Client: My target is a YCII-related domain-containing protein from Actinomycetes: MNHYLLIYGRREGRLLAQEEFRDGRAALRGRFAAEARYADDPDVEVVVLGSRSLEGLKKTHARYFASVQDIAASALR

The starting design is a 91-residue minibinder: QLPDFGVDFDASDLGEDEEGELYGAEYPNFTLRAYLRAMAADPNDPDDLRYYLLAIITDNDGNEIVRRYSGATPTGAKNARDFLRDYIENQ

In silico complex, binder last:
Amino acid sequence: MNHYLLIYGRREGRLLAQEEFRDGRAALRGRFAAEARYADDPDVEVVVLGSRSLEGLKKTHARYFASVQDIAASALR
Amino acid sequence: QLPDFGVDFDASDLGEDEEGELYGAEYPNFTLRAYLRAMAADPNDPDDLRYYLLAIITDNDGNEIVRRYSGATPTGAKNARDFLRDYIENQ
Repeated sequence: MNHYLLIYGRREGRLLAQEEFRDGRAALRGRFAAEARYADDPDVEVVVLGSRSLEGLKKTHARYFASVQDIAASALR
Repeated sequence: QLPDFGVDFDASDLGEDEEGELYGAEYPNFTLRAYLRAMAADPNDPDDLRYYLLAIITDNDGNEIVRRYSGATPTGAKNARDFLRDYIENQ
């Protein structure tokens, strides 16, 4: 199982950062640090998700990955 | 319907790696669980515990499918409930 630290900009609808960890405790410490770094920005969401695969995670948490799809769709039009 | 998770996170009885179960429901093909957990944010300061919510979805064979770590705050509780609800509705 892998753990993903995601830093998401709600106003922009974009994933600002994504980091993968094998150790959930390392990911949680990363979350606490990112939460402190972005503490004064209410539009930044910091979350840690654990999943067997990134593909499965995209199915359960698609909103964090929709900005890439939206950019690709716009580029094709 | 999912229950409202408690928003009072002054429950100081939890030590590091301890958990309190907040929610559990069994469905035909999966189980949902939510916990309150504690962890030291800085390994050099083990007494400075931070609390977080852990929402886990498990299949009927006991294999974990996905988990979400959320803050132990009213917003984090809402995010954990939304995660569990979204999983139910997309099945």

How does it sit on the target?

Consultant: The structures are computed rather than measured, so read every effect on binding as a prediction. The binder's fourth strand pairs with a target strand, Arg67 and Tyr69 making backbone hydrogen bonds to target Gly50 and Val48. On one side, binder Met39, Ala41, Arg50 and Tyr52 cover the target helix carrying Leu28 and Phe32. On the other, Phe83 and Tyr87 of the binder's helix meet target His61 and Thr60.

Client: Call the best design at each step the parent sequence. Would A40Y+A41E likely compromise its hold?

Consultant: Yes, the predicted hold weakens. Binder Ala40, on the second strand, grazes target Arg29, and Ala41, in the following loop, rests against target Phe32. Larger side chains may not fit there, but the variant has no reliable modelled placement, and neither replacement can be singled out.

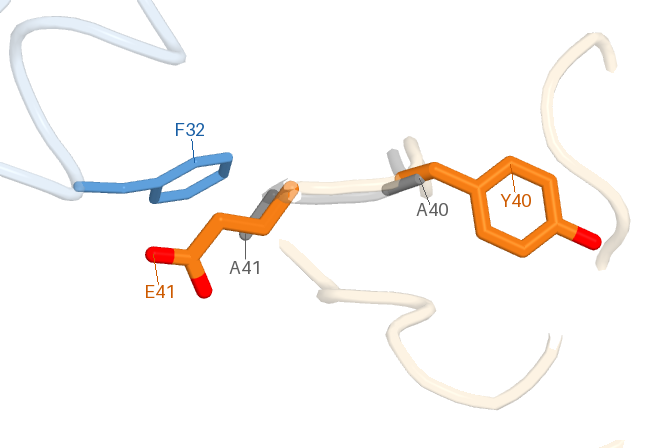
A40Y+A41E near target Phe32, with old side chains in gray, new ones in orange and target residues in blue. Dashes in these pictures mark polar contacts in a single prediction; only those that persist from model to model count as bonds in the text.

Client: How does Y52T+D59Q+V66Q+G71T fare against the parent sequence?

Consultant: It is predicted to fare far worse. In the parent, binder Tyr52 leans on target Leu28, Val66 and Gly71 only brush the target, and Asp59 makes no lasting contact. The variant's position is uncertain. Lost nonpolar contact or crowding could be responsible, but the four replacements cannot be separated.

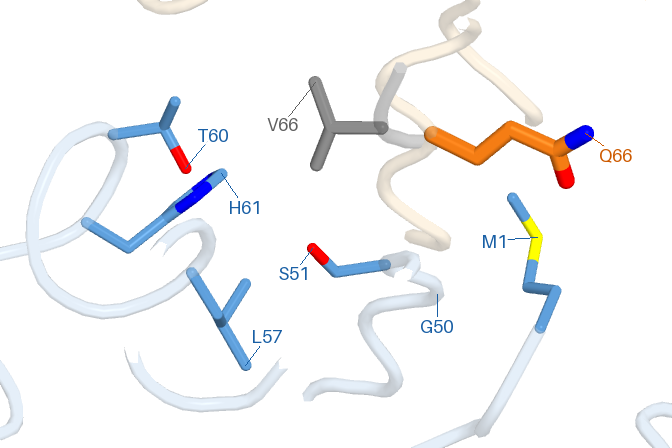
V66Q, with the variant laid onto the earlier pose, beside target Met1, Gly50, Ser51, Leu57, Thr60 and His61.

Client: Will F83D let the binder engage the target more strongly?

Consultant: Yes, far more strongly in the prediction, and this becomes the parent sequence. Phe83, in the binder's helix, lies against target His61. Aspartate keeps that contact, forms a salt bridge with target Arg63 and hydrogen-bonds to target Tyr64, which presumably outweighs having the negative target Glu45 nearby. Elsewhere, binder Val66 settles against target Thr60 and His61, and binder Asn79 hydrogen-bonds to target Arg10.

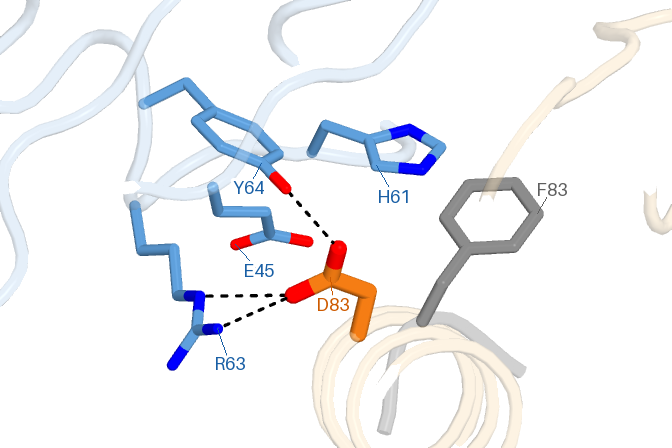
F83D, with the old binder laid onto the new pose, among target Glu45, His61, Arg63 and Tyr64.

Client: How does S70W alter the way the binder recognises the target?

Consultant: Predicted recognition worsens sharply. Ser70, on the binder's pairing strand, lightly touches target Arg31 and Val47. With tryptophan, no dependable arrangement emerges, possibly because its large double ring keeps the two strands apart.

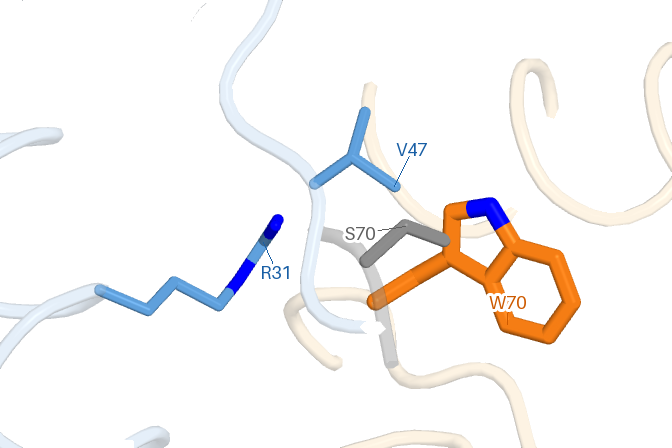
S70W beside target Arg31 and Val47.

Client: Would Y51P+R68L+T75S+D83F be worth keeping for binding purposes?

Consultant: Yes, computed binding improves, and all four enter the parent sequence. Binder Arg68 has a salt bridge to target Glu45 and contacts with target His61 and Tyr64. Leucine gives these up but stays against target Val47 and Leu49, a good nonpolar match. The restored Phe83 loses its links to target Arg63 and Tyr64, but meets Leu49 and adds a backbone hydrogen bond with His61. Binder Pro51 and Ser75 only skim the target.

Client: How does that square with the earlier result for aspartate at 83?

Consultant: Binder Asp82 now pairs with target Arg63, perhaps making an acid at 83 dispensable. The gain belongs to the whole set, so it does not show that phenylalanine itself is preferable.

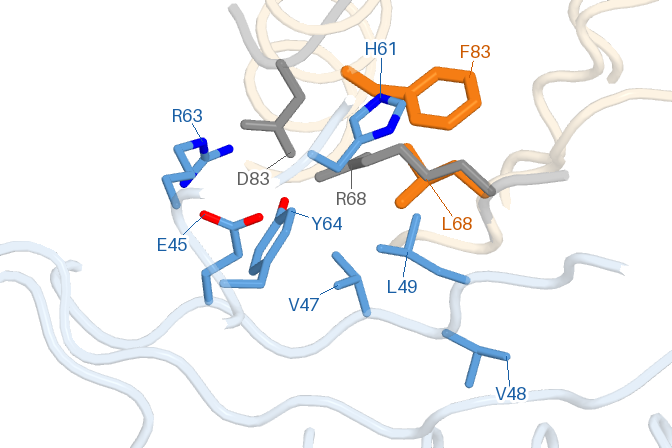
R68L+D83F with target Glu45, Val47, Val48, Leu49, His61, Arg63 and Tyr64.

Client: Would M39W+R50M+E64Y+Y69M likely loosen the binder's hold?

Consultant: Yes, a large loss is predicted. Binder positions 39 and 50 keep their partners on the target helix. However, Tyr64 in the binder's loop lacks the backbone hydrogen bond that glutamate makes with target Arg52, and binder Met69 loses the tyrosine's contact with target His3. The missing ring may matter, though its effect is not isolated.

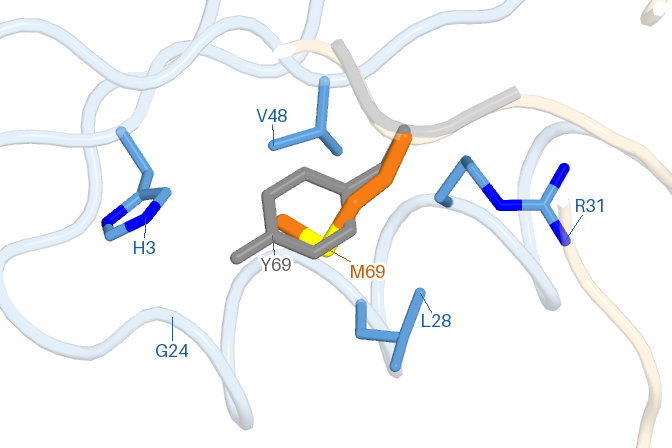
Y69M among target His3, Gly24, Leu28, Arg31 and Val48.

Client: How does Y69F+K78Y compare with the parent sequence?

Consultant: It fares worse in the prediction. Binder Phe69 keeps the strand pairing and still meets target His3, Leu28 and Val48. Binder Lys78 sits near the like-charged target Arg10, whereas tyrosine there finds no steady partner. These contacts do not explain the decline.

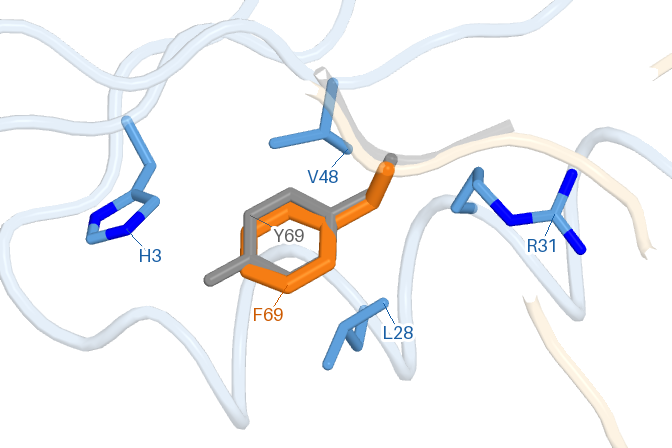
Y69F with target His3, Leu28, Arg31 and Val48.

Client: Will S75E make the binder engage more strongly?

Consultant: No, it is expected to engage about as strongly, so the parent sequence stays. Ser75, in the binder's helix, just reaches target Arg10. Glutamate could in principle pair with that arginine, but it forms no lasting contact.

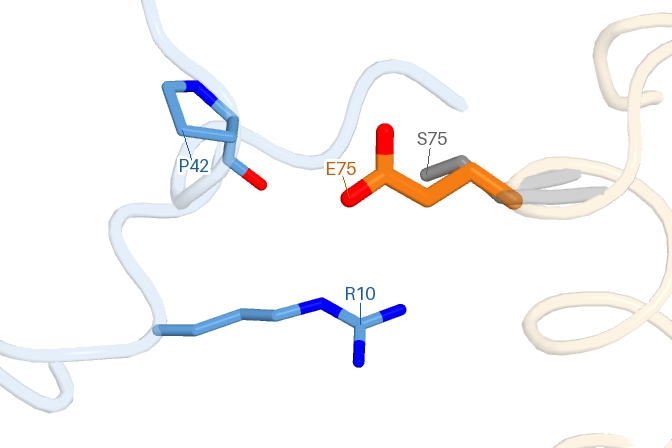
S75E near target Arg10 and Pro42.

Client: What does R67H do to recognition of the target?

Consultant: Modelled recognition is essentially unchanged, and arginine stays. Histidine preserves the backbone bond and packing with target Gly50, trading contact with target Met1 for a hydrogen bond to His3. Meanwhile, binder Asp82 switches its salt bridge from target Arg63 to Arg10. The exchanges appear to balance.

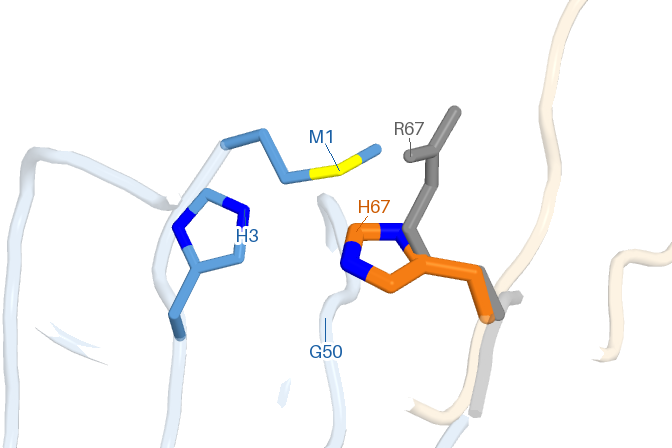
R67H beside target Met1, His3 and Gly50.

Client: If E16F+Y69D were adopted, would it be worth keeping?

Consultant: No, predicted binding declines steeply. Replacing Glu16 in a binder loop removes a salt bridge to target Arg25, and phenylalanine finds nothing in return. Binder Asp69 keeps the backbone bond and touches target Leu28, but no longer covers target His3 or Val48. A short, charged group probably suits this largely nonpolar patch poorly, although both replacements may contribute.

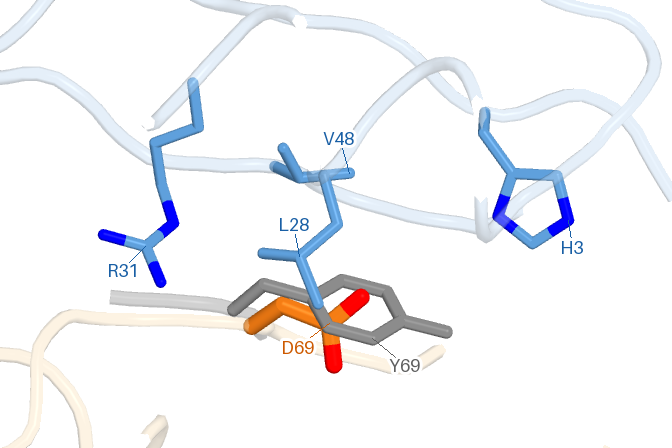
Y69D among target His3, Leu28, Arg31 and Val48.

Client: Is Y69F+G71Y likely to compromise the hold?

Consultant: Yes, severely, according to the prediction. Binder Gly71, just past the pairing strand, lies at the fringe of target Arg31 and Glu35. This variant cannot be placed with confidence, whereas the earlier one with Phe69 can, so I suspect the added bulk at 71.

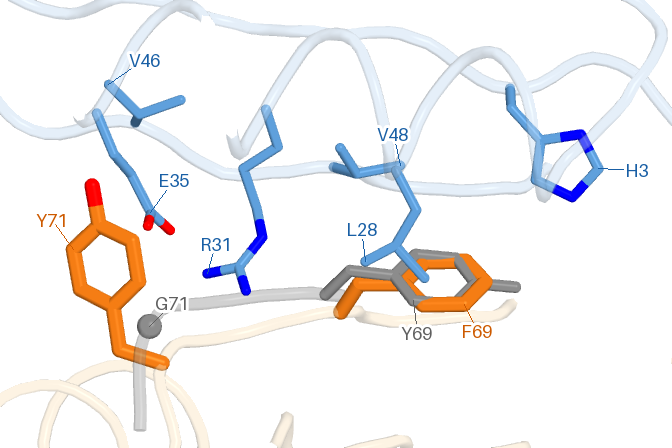
Y69F+G71Y with target His3, Leu28, Arg31, Glu35, Val46 and Val48.

Client: How does D82E fare compared with the parent sequence?

Consultant: About equally in the computed comparison, so it is not carried forward. The longer acid on the binder's helix keeps the salt bridge to target Arg63 and adds one to Arg10, while remaining near the negative target Glu45. Surface salt bridges compete with water, which may be why another brings so little.

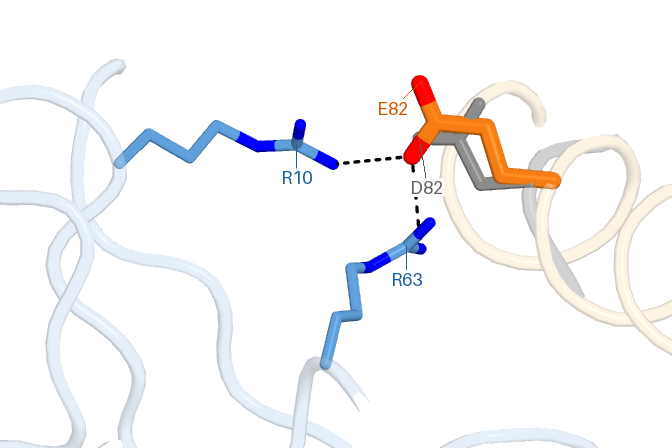
D82E with target Arg10 and Arg63.

Client: Will M39L+D82I let the binder engage more strongly?

Consultant: Yes, stronger engagement is predicted, and both join the parent sequence. Leu39, on the binder's second strand, touches the same target residues as methionine: Arg25, Leu28, Arg29 and Phe32. Binder Ile82 gives up the bridge to target Arg63, but removes a like charge near Glu45 and lies along Arg10. Backbone hydrogen bonds appear from binder Ala40 and Ile65 to target Arg29 and Ser51, while binder Glu16 and Ala41 lose their contacts. Snugger packing or reduced repulsion could explain the gain, and neither replacement earns the credit alone.

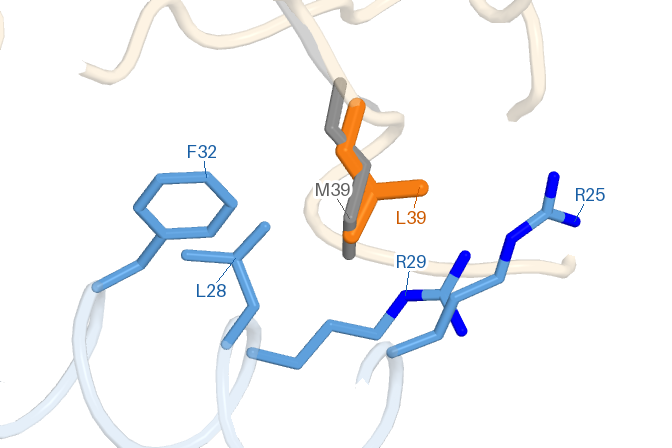
M39L against target Arg25, Leu28, Arg29 and Phe32.

Client: How does D86S alter recognition?

Consultant: It is predicted to worsen greatly. Asp86, in the binder's helix, rests against target His61 and forms a salt bridge with target Arg63, and serine does neither. With no acid left at binder 82 or 83, this charge pair is plausibly especially valuable.

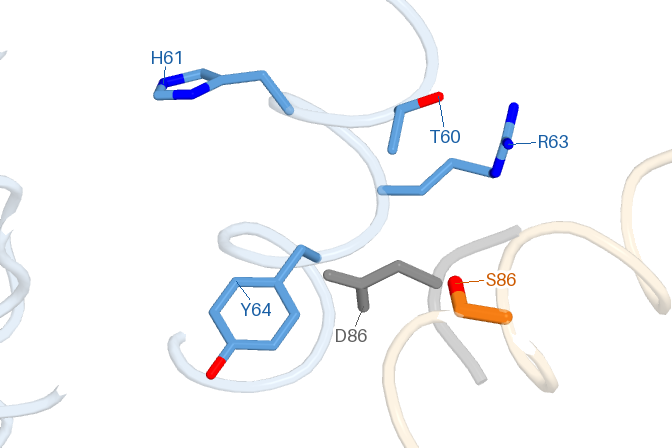
D86S near target Thr60, His61, Arg63 and Tyr64.

Client: Would R67G be worth adopting for binding?

Consultant: No, computed binding falls a long way. The backbone hydrogen bond to target Gly50 survives, but the packing against it disappears, and new links to target Arg52 apparently do not compensate. Glycine also makes strands more flexible. Since histidine is tolerated, binder position 67 seems to need a side chain more than a positive charge.

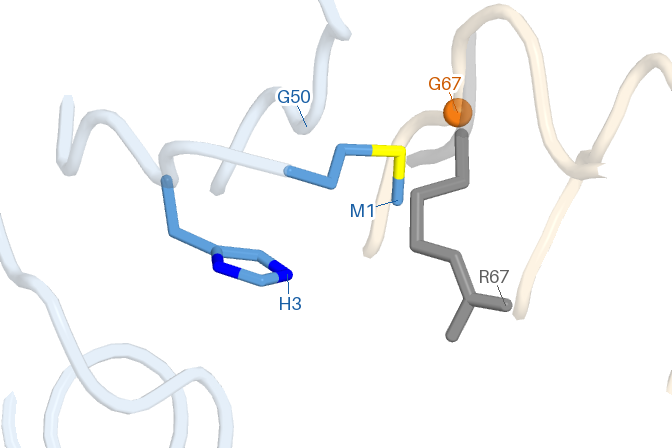
R67G beside target Met1, His3 and Gly50.

Client: Would Y69W likely compromise the binder's hold?

Consultant: Yes, the expected hold is far weaker. Binder Tyr69 fits among target His3, Leu28 and Val48, while the tryptophan variant has no trustworthy placement. This is a lone replacement, and the simplest inference is that the larger ring does not fit.

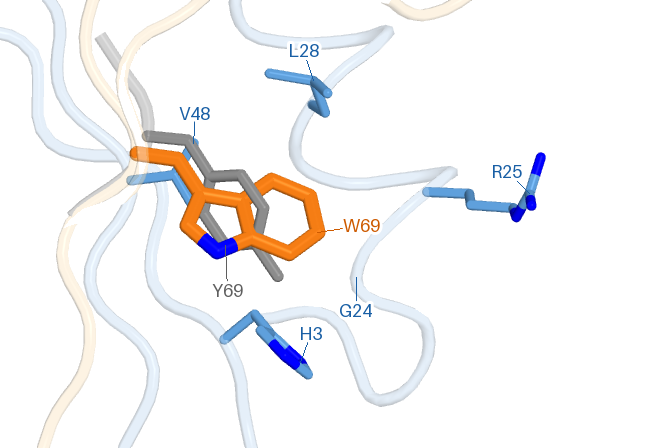
Y69W among target His3, Gly24, Arg25, Leu28 and Val48.

Client: Which design ranks highest overall?

Consultant: The one carrying M39L+Y51P+R68L+T75S+D82I relative to the start. It is predicted to bind far better than the starting design, with a confidently modelled interface: QLPDFGVDFDASDLGEDEEGELYGAEYPNFTLRAYLRALAADPNDPDDLRPYLLAIITDNDGNEIVRLYSGATPSGAKNARIFLRDYIENQ

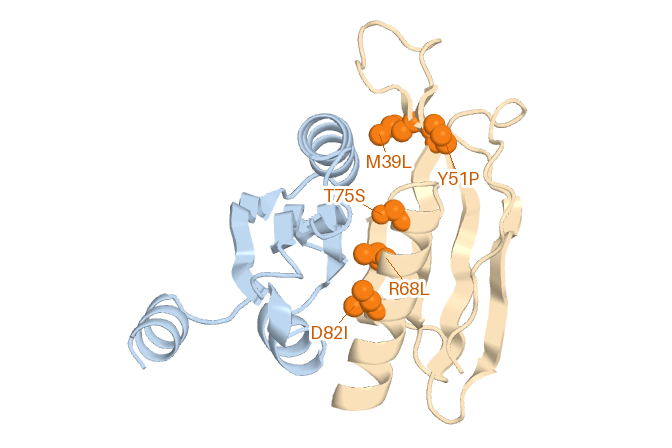
The whole final complex, with the target in pale blue, the binder in pale orange and side chains that differ from the start as orange spheres.

Client: So what does this target want from a binder?

Consultant: The predictions favor a strand paired with target Val48 and Gly50, supported on both sides. On that binder strand, they favor arginine or histidine at 67, tyrosine at 69 and, as part of a successful set, leucine at 68 over target Val47 and Leu49. On one flank, binder Leu39 and Tyr52 supply nonpolar surface for target Leu28 and Phe32. On the other, the binder's helix should cover target Thr60 and His61 and offer an acid to Arg63, as Asp86 does in the best design.

They disfavor glycine at binder 67, tryptophan at 69 or 70, and serine in place of Asp86. Enlarging the small residues at 40, 41 and 71, or removing the rings at 52 and 69, also looks risky, though that evidence comes only from combined replacements. Glutamate at 75 or 82, near target Arg10, brings no predicted benefit.